The target was a phage protein with this sequence: MKITYDEFNKLQEQQRVRDYAHDIYHKLIGLEQLVKRKDKKQIRDMTSFIGSIWDDSVENIEEMIKGE

The starting design was a 93-residue minibinder: SRYQSPPPQNFTIPLRVPGYAVEVLPLVDYDEDNGGRYSIRAFAWLLDRRERTATLVGIITTTKPTLRAGMREVRRVARRIAKETERRLLAAQ

Backbone model:
């Protein structure tokens, strides 16, 4: 499997998305523990969304490699 | 599944053939249902600076109780892949 540097850079961009989402996801988990009960649901909703961004980035990486 | 440890960084193994290097991209999964193990797939890419291409030259798979142990195995196998790739490039000159 051979790809261009442009295609390789796009794969690495998805790795960056994964890495940022990973970091944000765990920070949101930690933040939920510290906020008042009334705010916990909003934090959980944000965590769920970031988790989907993380999952999508991994799927994109797998498809980029598999699709060749 | 998702994991708490910071994701491992990509790493590059330079080759003795000018304009070539191997870059390794880890992809980590954590299976908490099967005893809490890290499954790593690492994709080893031969970078050609002159052609501006990346060629997949190896896929490293390992499952270990810790991410550190998994990445140690990935680096060990990656060095072997890099040596083999270098030998093939030199033989083609």
């Amino acid at each position: 499997m051979k790809i261009t540097y442009d295609e390789f850079n796009k794969l690495q961009e998805q790795q960056r998305v994964r890495d940022y989402a990973h970091d944000i996801y765990h920070k949101l988990i930690g933040l939920e523990q510290l906020v008042k009960r009334k705010d916990k649901k909003q934090i959980r909703d944000m965590t769920s969304f970031i988790g989907s961004i993380w999952d999508d980035s991994v799927e994109n990486i797998e498809e980029m490699i598999k699709g060749e | 599944s998702r994991y708490q440890s910071p994701p491992p960084q990509n790493f590059t193994i330079p080759l003795r053939v000018p304009g070539y290097a191997v870059e390794v991209l880890p992809l980590v999964d954590y299976d908490e249902d099967n005893g809490g193990r890290y499954s790593i797939r690492a994709f080893a890419w031969l970078l050609d600076r002159r052609e501006r291409t990346a060629t997949l030259v190896g896929i490293i798979t390992t499952t270990k109780p810790t991410l550190r142990a998994g990445m140690r195995e990935v680096r060990r196998v990656a060095r072997r892949i890099a040596k083999e790739t270098e030998r093939r490039l030199l033989a083609a000159q």

All structures and changes in binding described here were predicted computationally, and none was measured.

The first step made three changes to the binder: E to Y at position 23, R to K at position 41 and R to S at position 52, on the second, third and fourth strands. E23 had touched target F8 and hydrogen-bonded to target Q12, R41 had formed a salt bridge with target E62, and R52 had lain against target Y5. In silico, the variant fell far behind the starting design, which remained the reference, meaning the best design so far. The new residues kept most of those contacts, although binder L25 lost touch with target F8. The contacts did not readily explain so large a drop, and no single change could be blamed.

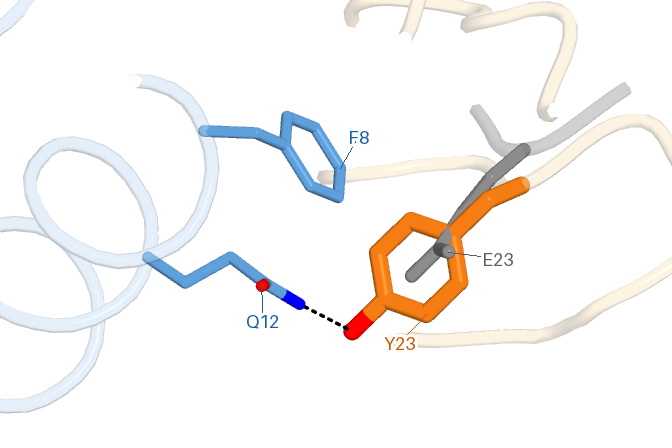
E to Y at position 23, with the old side chain in gray, the new one in orange, and target F8 and Q12 in blue. Here and below, any dashes link polar atoms that lie close in one sampled model; only those that persist from model to model count as bonds in the text.

The second step changed P to T at position 6, a loop site where the proline only grazed target H22. The variant matched the reference in silico and was not kept. Threonine made the same marginal contact, suggesting that the rigid proline ring was dispensable.

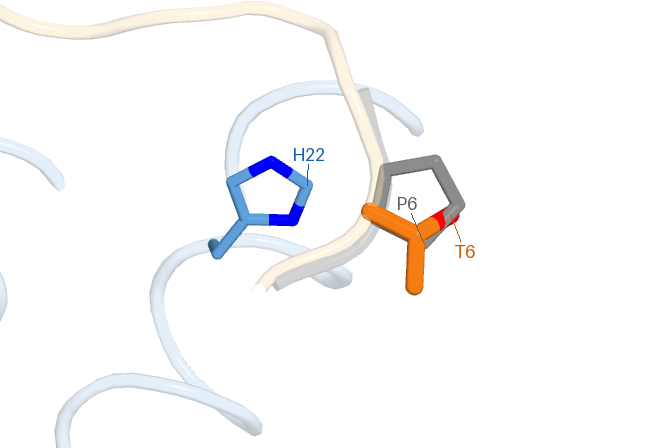
P to T at position 6, beside target H22.

Step three paired P to T at position 6 with L to F at position 27, where the second-strand leucine had rested against target V58 and I61. This design outperformed the reference in silico and replaced it. T6 had no stable target contact, while F27 lay against target Q15, R18 and I61. Since the threonine alone had been neutral, the phenylalanine probably drove the gain, its broad ring covering the nonpolar stretches of the glutamine and arginine side chains.

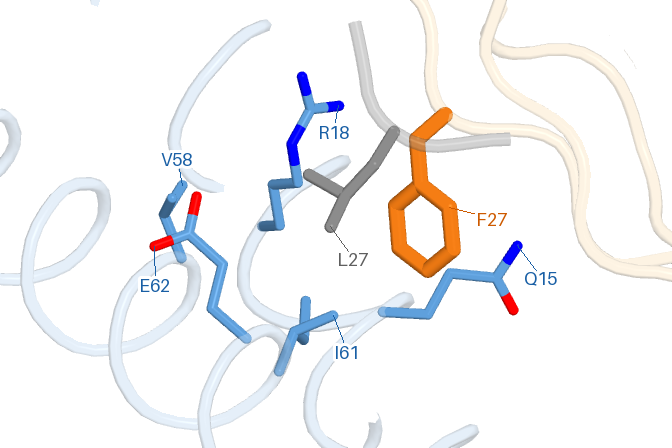
L to F at position 27, with target Q15, R18, V58, I61 and E62.

Next came L to Y at position 25, on the same strand, where the leucine sat among target F8, L11, Q12 and Q15. It underperformed by a wide margin in silico and was dropped. The tyrosine hydrogen-bonded to target Q12 but lost L11, and binder E23 lost its contacts with target F8 and Q12. A larger ring with a polar tip probably fitted this site poorly and disturbed its neighbor.

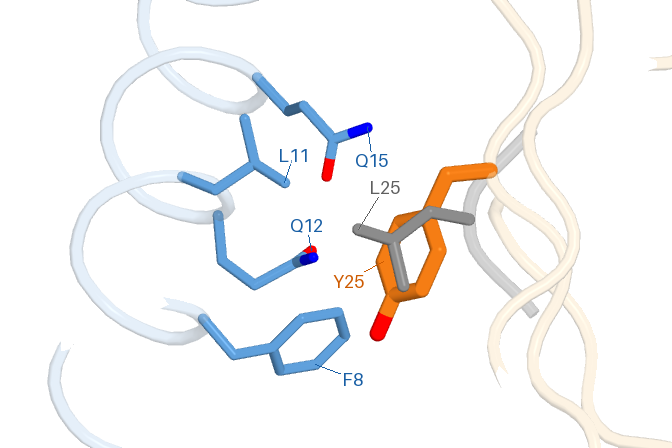
L to Y at position 25, among target F8, L11, Q12 and Q15.

Step five changed T to N at position 55, a fourth-strand residue that brushed target M1 and K2. Performance in silico was essentially unchanged, so the threonine stayed. Asparagine made fuller contact with target K2, but exchanging one small polar side chain for another apparently added little.

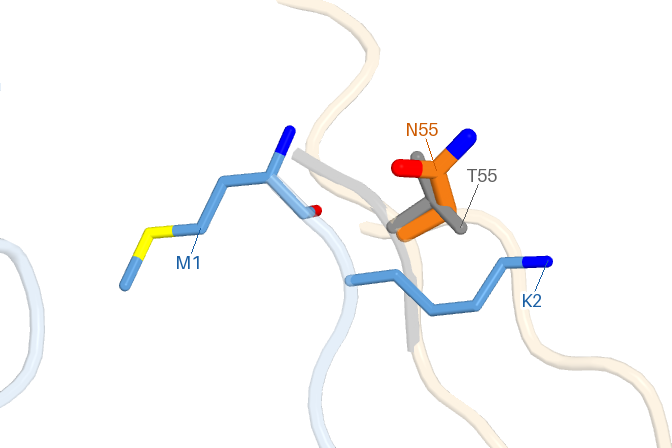
T to N at position 55, near target M1 and K2.

The sixth step changed L to K at position 90, in the binder's helix, where the leucine had no lasting contact with the target. In silico the variant outperformed the reference, and K90 was carried forward. The lysine did not engage the target either, but binder Y3 now touched target K27, and the backbone of binder Y30 hydrogen-bonded to target H26. Lysine generally suits an exposed helix surface, so an indirect effect was plausible, though no contact of its own explained the gain.

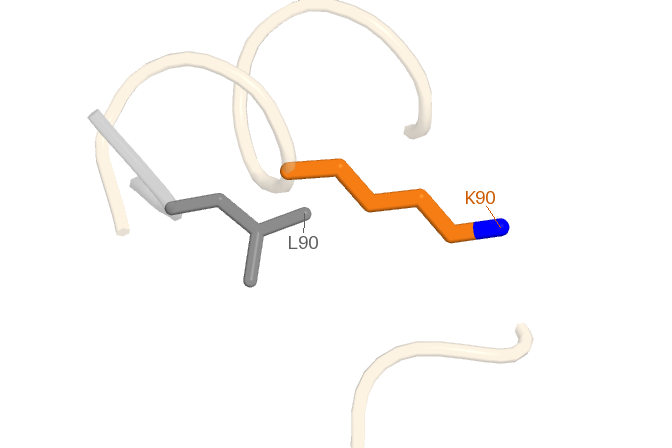
L to K at position 90, with no target residue close enough to draw.

Step seven altered the N-terminal loop with S to V at position 1, Y to W at position 3 and S to Q at position 5. S1 had touched target I29, and S5 had skimmed target D23 and K27. Y3 had nestled against target H22, D23, H26 and K27, with a hydrogen bond to D23. The combination underperformed in silico and was discarded. W3 held no consistent target contact, and V1 and Q5 made only glancing ones. Losing the tyrosine, whose hydroxyl could bond to an aspartate, was a likely cause, although that change was not tested alone.

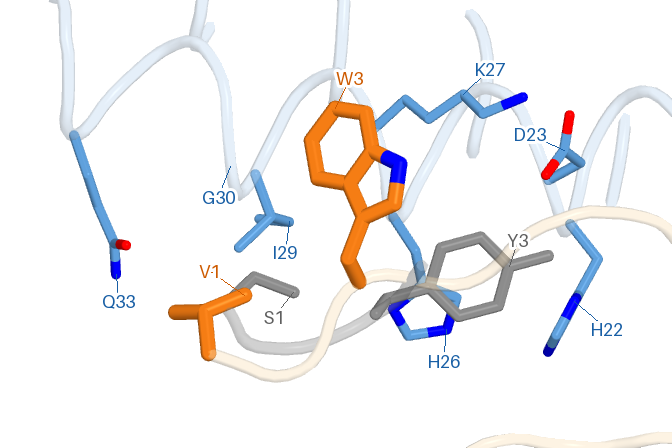
Y to W at position 3 and S to V at position 1, with target H22, D23, H26, K27, I29, G30 and Q33.

The eighth step combined P to A at position 7, E to K at position 23 and R to E at position 41. In the reference, loop residue P7 touched target D19 and D23, binder E23 touched target F8, and R41 no longer engaged the target reliably. The result outperformed the reference in silico, and all three changes were kept. A7 retained target D19, K23 retained target F8 and added a hydrogen bond to Q12, and E41 still had no regular partner on the target. Lysine's long nonpolar stem and hydrogen-donating tip may have suited the aromatic ring and amide it faced, but the credit belonged to the set as a whole.

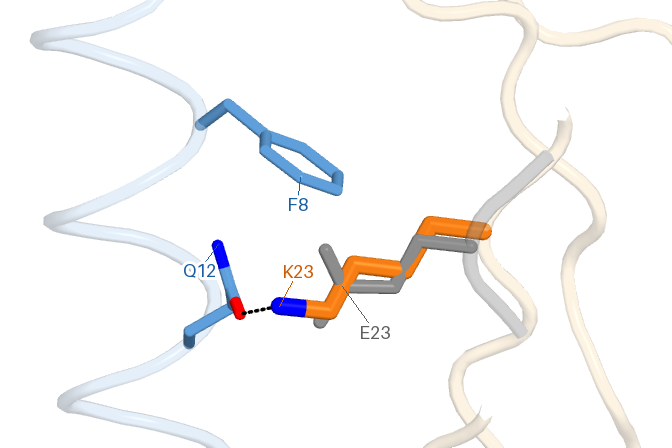
E to K at position 23, beside target F8 and Q12.

Step nine changed P to K at position 8 and W to N at position 45. The loop proline had only brushed target D19, whereas W45, on the third strand, had covered target M1, I3, F8 and L11. This variant underperformed heavily in silico and was set aside. N45 reached only target F8, and K8 found no stable partner. Most likely a small polar amide could not replace the tryptophan over this hydrophobic patch, though the loop's contacts also shifted and may have contributed.

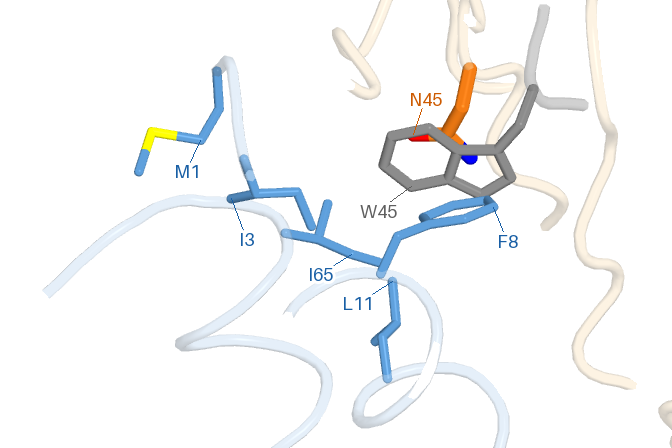
W to N at position 45, with target M1, I3, F8, L11 and I65.

The tenth step was D to Y at position 48, a third-strand residue whose backbone hydrogen-bonded to target Y5. It ran level with the reference in silico and was not adopted. Tyrosine preserved the bond, as might be expected of an interaction made through the main chain.

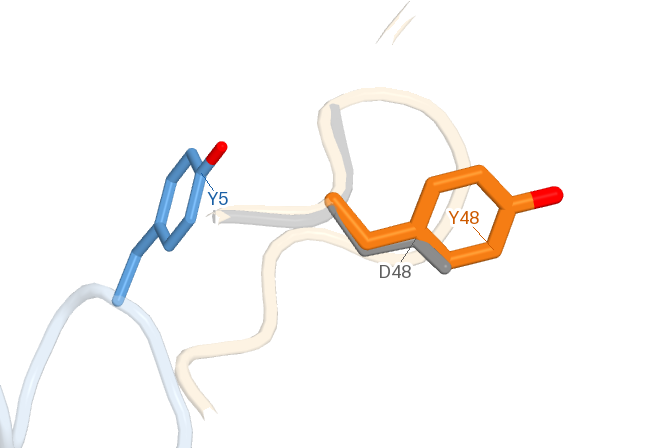
D to Y at position 48, next to target Y5.

Step eleven introduced P to Y at position 8, V to A at position 28 and L to A at position 47. P8 had grazed target D19, the backbone of second-strand V28 had hydrogen-bonded to target R18 and H22, and third-strand L47 had leaned on target Y5 and F8. The reference outperformed this variant in silico and stayed in place. Binder Y8 gained a hydrogen bond to target Y20, but A28 lost the bond to target H22, and A47 kept only a faint contact with target Y5. Trimming two hydrophobic side chains may have cost more than the new loop contact returned.

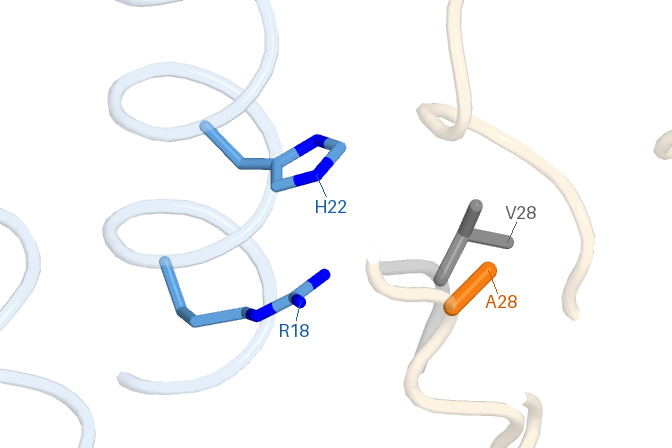
V to A at position 28, with target R18 and H22.

In step twelve the changes were S to D at position 1, F to N at position 27 and E to D at position 32. The S1 backbone had hydrogen-bonded to target Q33, and F27 had spanned target Q15, R18 and I61. Loop residue E32 had lain against target H26 and I29, hydrogen-bonding to the histidine. The design underperformed in silico and was not retained. D1 picked up target H26 and I29, but N27 held only target R18, and D32 lost its hold on the target. Both the missing ring and the shorter reach of aspartate were plausible causes.

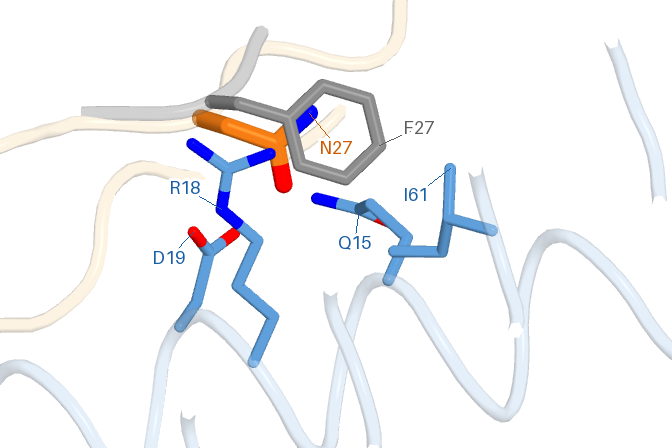
F to N at position 27, with target Q15, R18, D19 and I61.

Step thirteen changed Q to N at position 4, a loop residue in slight contact with target D23. In silico there was little to separate the two designs, and the reference stood. The shorter amide had no persistent target contact, suggesting that the glutamine had contributed little.

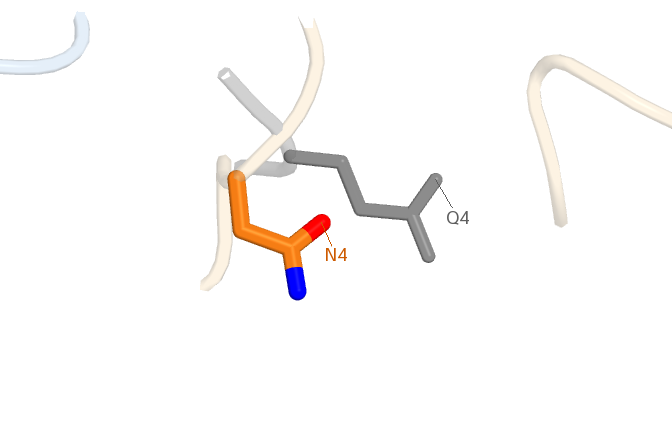
Q to N at position 4, with no target residue near enough to show.

The fourteenth step brought together E to Y at position 32, F to I at position 43 and E to Y at position 51. E32 had engaged target H26 and I29, third-strand F43 had rested on target I65, and loop residue E51 had formed a salt bridge with target K2. Together they underperformed in silico, and none was kept. Y32 still touched both partners, though its hydrogen bond now went to the backbone of target H26. I43 scarcely reached target I65, and Y51 lost target K2. Several interactions changed at once, so the cause remained uncertain.

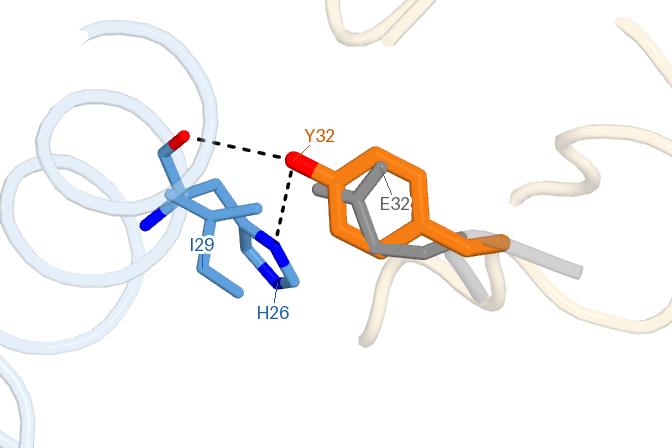
E to Y at position 32, beside target H26 and I29.

Step fifteen changed S to A at position 5, F to L at position 43 and L to V at position 47. S5 had hydrogen-bonded to target K27, F43 had touched target I65, and L47 had touched target Y5 and F8. The variant performed on a par with the reference in silico and did not replace it. A5 lost the hydrogen bond and L43 largely withdrew from target I65, so neither interaction seemed essential. V47 kept both aromatic partners, suggesting that valine had enough reach where alanine had not.

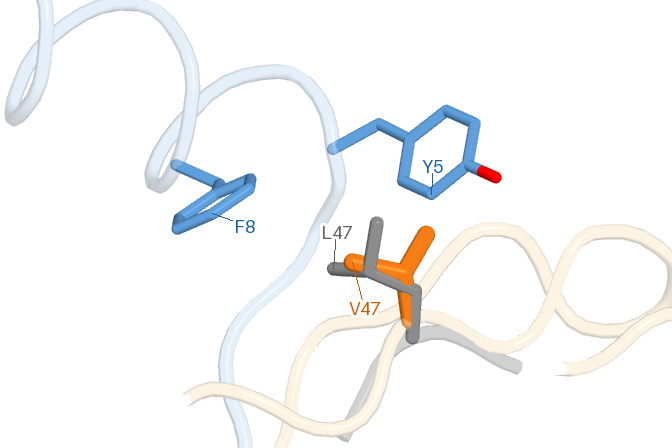
L to V at position 47, with target Y5 and F8.

The sixteenth step was D to W at position 48, where the aspartate's backbone bonded to target Y5. The outcome in silico was about even, and the aspartate stayed. The backbone bond survived, while the salt bridge from binder E51 to target K2 disappeared, both as with tyrosine. Side-chain identity appeared to matter little here.

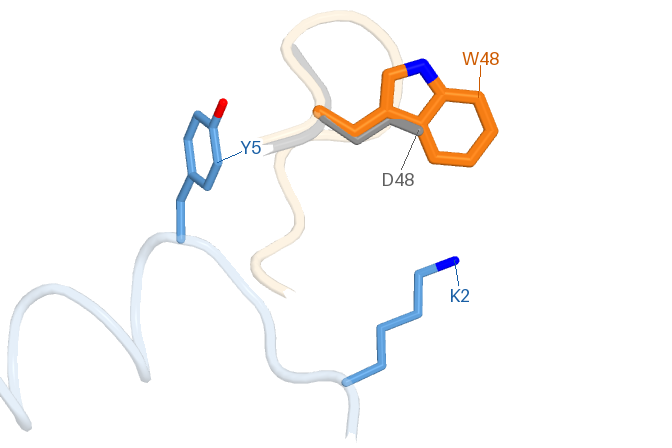
D to W at position 48, near target K2 and Y5.

Step seventeen combined E to Y at position 51 with A to G at position 54. E51 had paired with target K2, while fourth-strand A54 had touched target F8 and shared a backbone hydrogen bond with target I3. This design roughly tied with the reference in silico and was not taken forward. The salt bridge and the alanine's contact with F8 were lost, but G54 maintained the backbone bond. Strand pairing probably mattered more than either side chain, which also made Y51 a less likely cause of the drop in step fourteen.

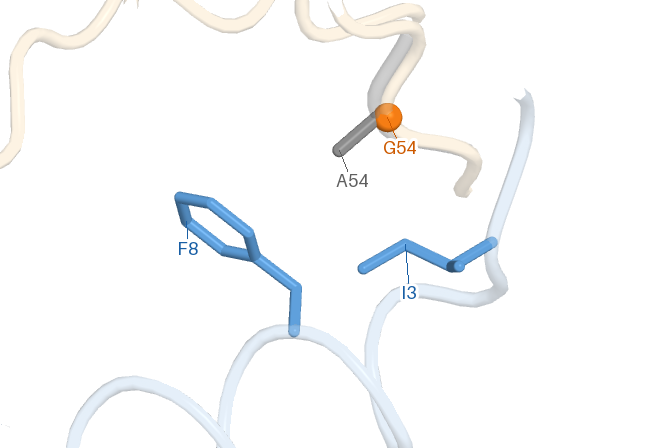
A to G at position 54, with target I3 and F8.

Step eighteen changed V to D at position 28 and A to D at position 54. The V28 backbone had bonded to target R18 and H22, and A54 had paired with target I3 beside target F8. In silico the variant greatly underperformed the reference and was rejected. D28 lost the bond to target H22 and sat near the negative charge of target D19. D54 kept its backbone bond but pressed against target Y5 and F8. Charge repulsion and partial burial of a carboxylate against aromatic rings were both likely penalties, though their shares could not be separated.

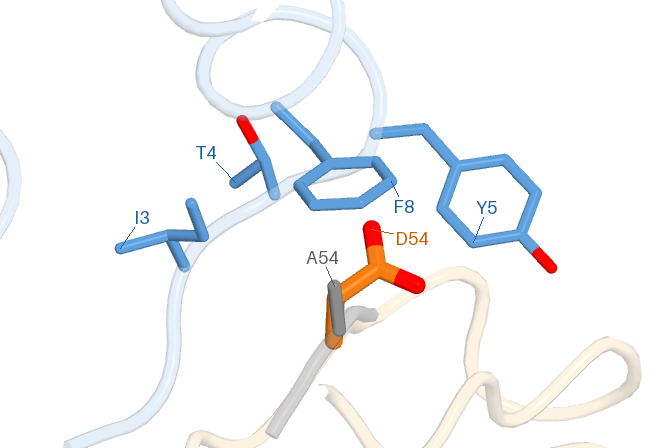
A to D at position 54, with target I3, T4, Y5 and F8.

The best design overall was the reference set in step eight, which far outperformed the starting design in silico and had a confidently predicted interface. It carried T6, A7, K23, F27, E41 and K90 in this sequence: SRYQSTAPQNFTIPLRVPGYAVKVLPFVDYDEDNGGRYSIEAFAWLLDRRERTATLVGIITTTKPTLRAGMREVRRVARRIAKETERRLKAAQ

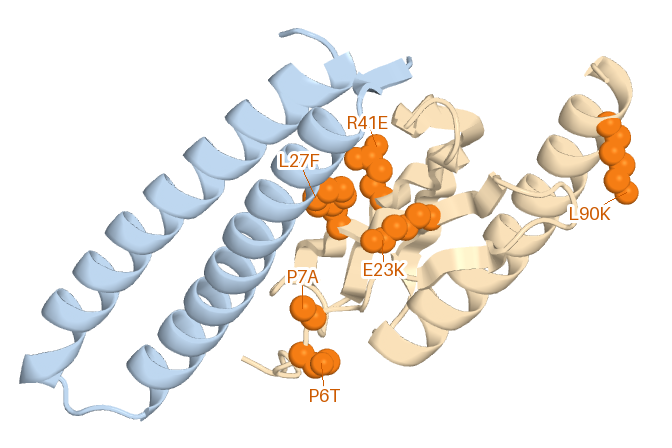
The whole final complex, with the target in pale blue, the binder in pale orange and the side chains that differ from the start as orange spheres.

Taken together, the predictions favored a binder that laid a hydrophobic sheet face over the target's N-terminal strand and adjoining helix. They favored leucine at position 25 against target F8 and L11, tryptophan at 45 across target M1, I3, F8 and L11, and an aliphatic residue such as leucine or valine at 47 beside target Y5 and F8. At position 27 they favored phenylalanine, reaching target Q15, R18 and I61. Backbone hydrogen bonds framed this face, joining binder positions 52, 54 and 56 to target Y5, I3 and M1, and binder positions 28 and 30 to the target helix bearing R18, H22 and H26.

Around that core, the favored design placed binder Y3, K23 and E32 within hydrogen-bonding reach of target D23, Q12 and H26, respectively, while binder positions 4, 6, 48, 51 and 55 appeared tolerant of substitution. The predictions clearly disfavored tyrosine at position 25. On the less certain evidence of combined changes, they also argued against tryptophan at 3, small polar residues at 27 and 45, alanine at 47, and negative charge at 28 or 54, next to target D19 or the aromatic patch around target F8.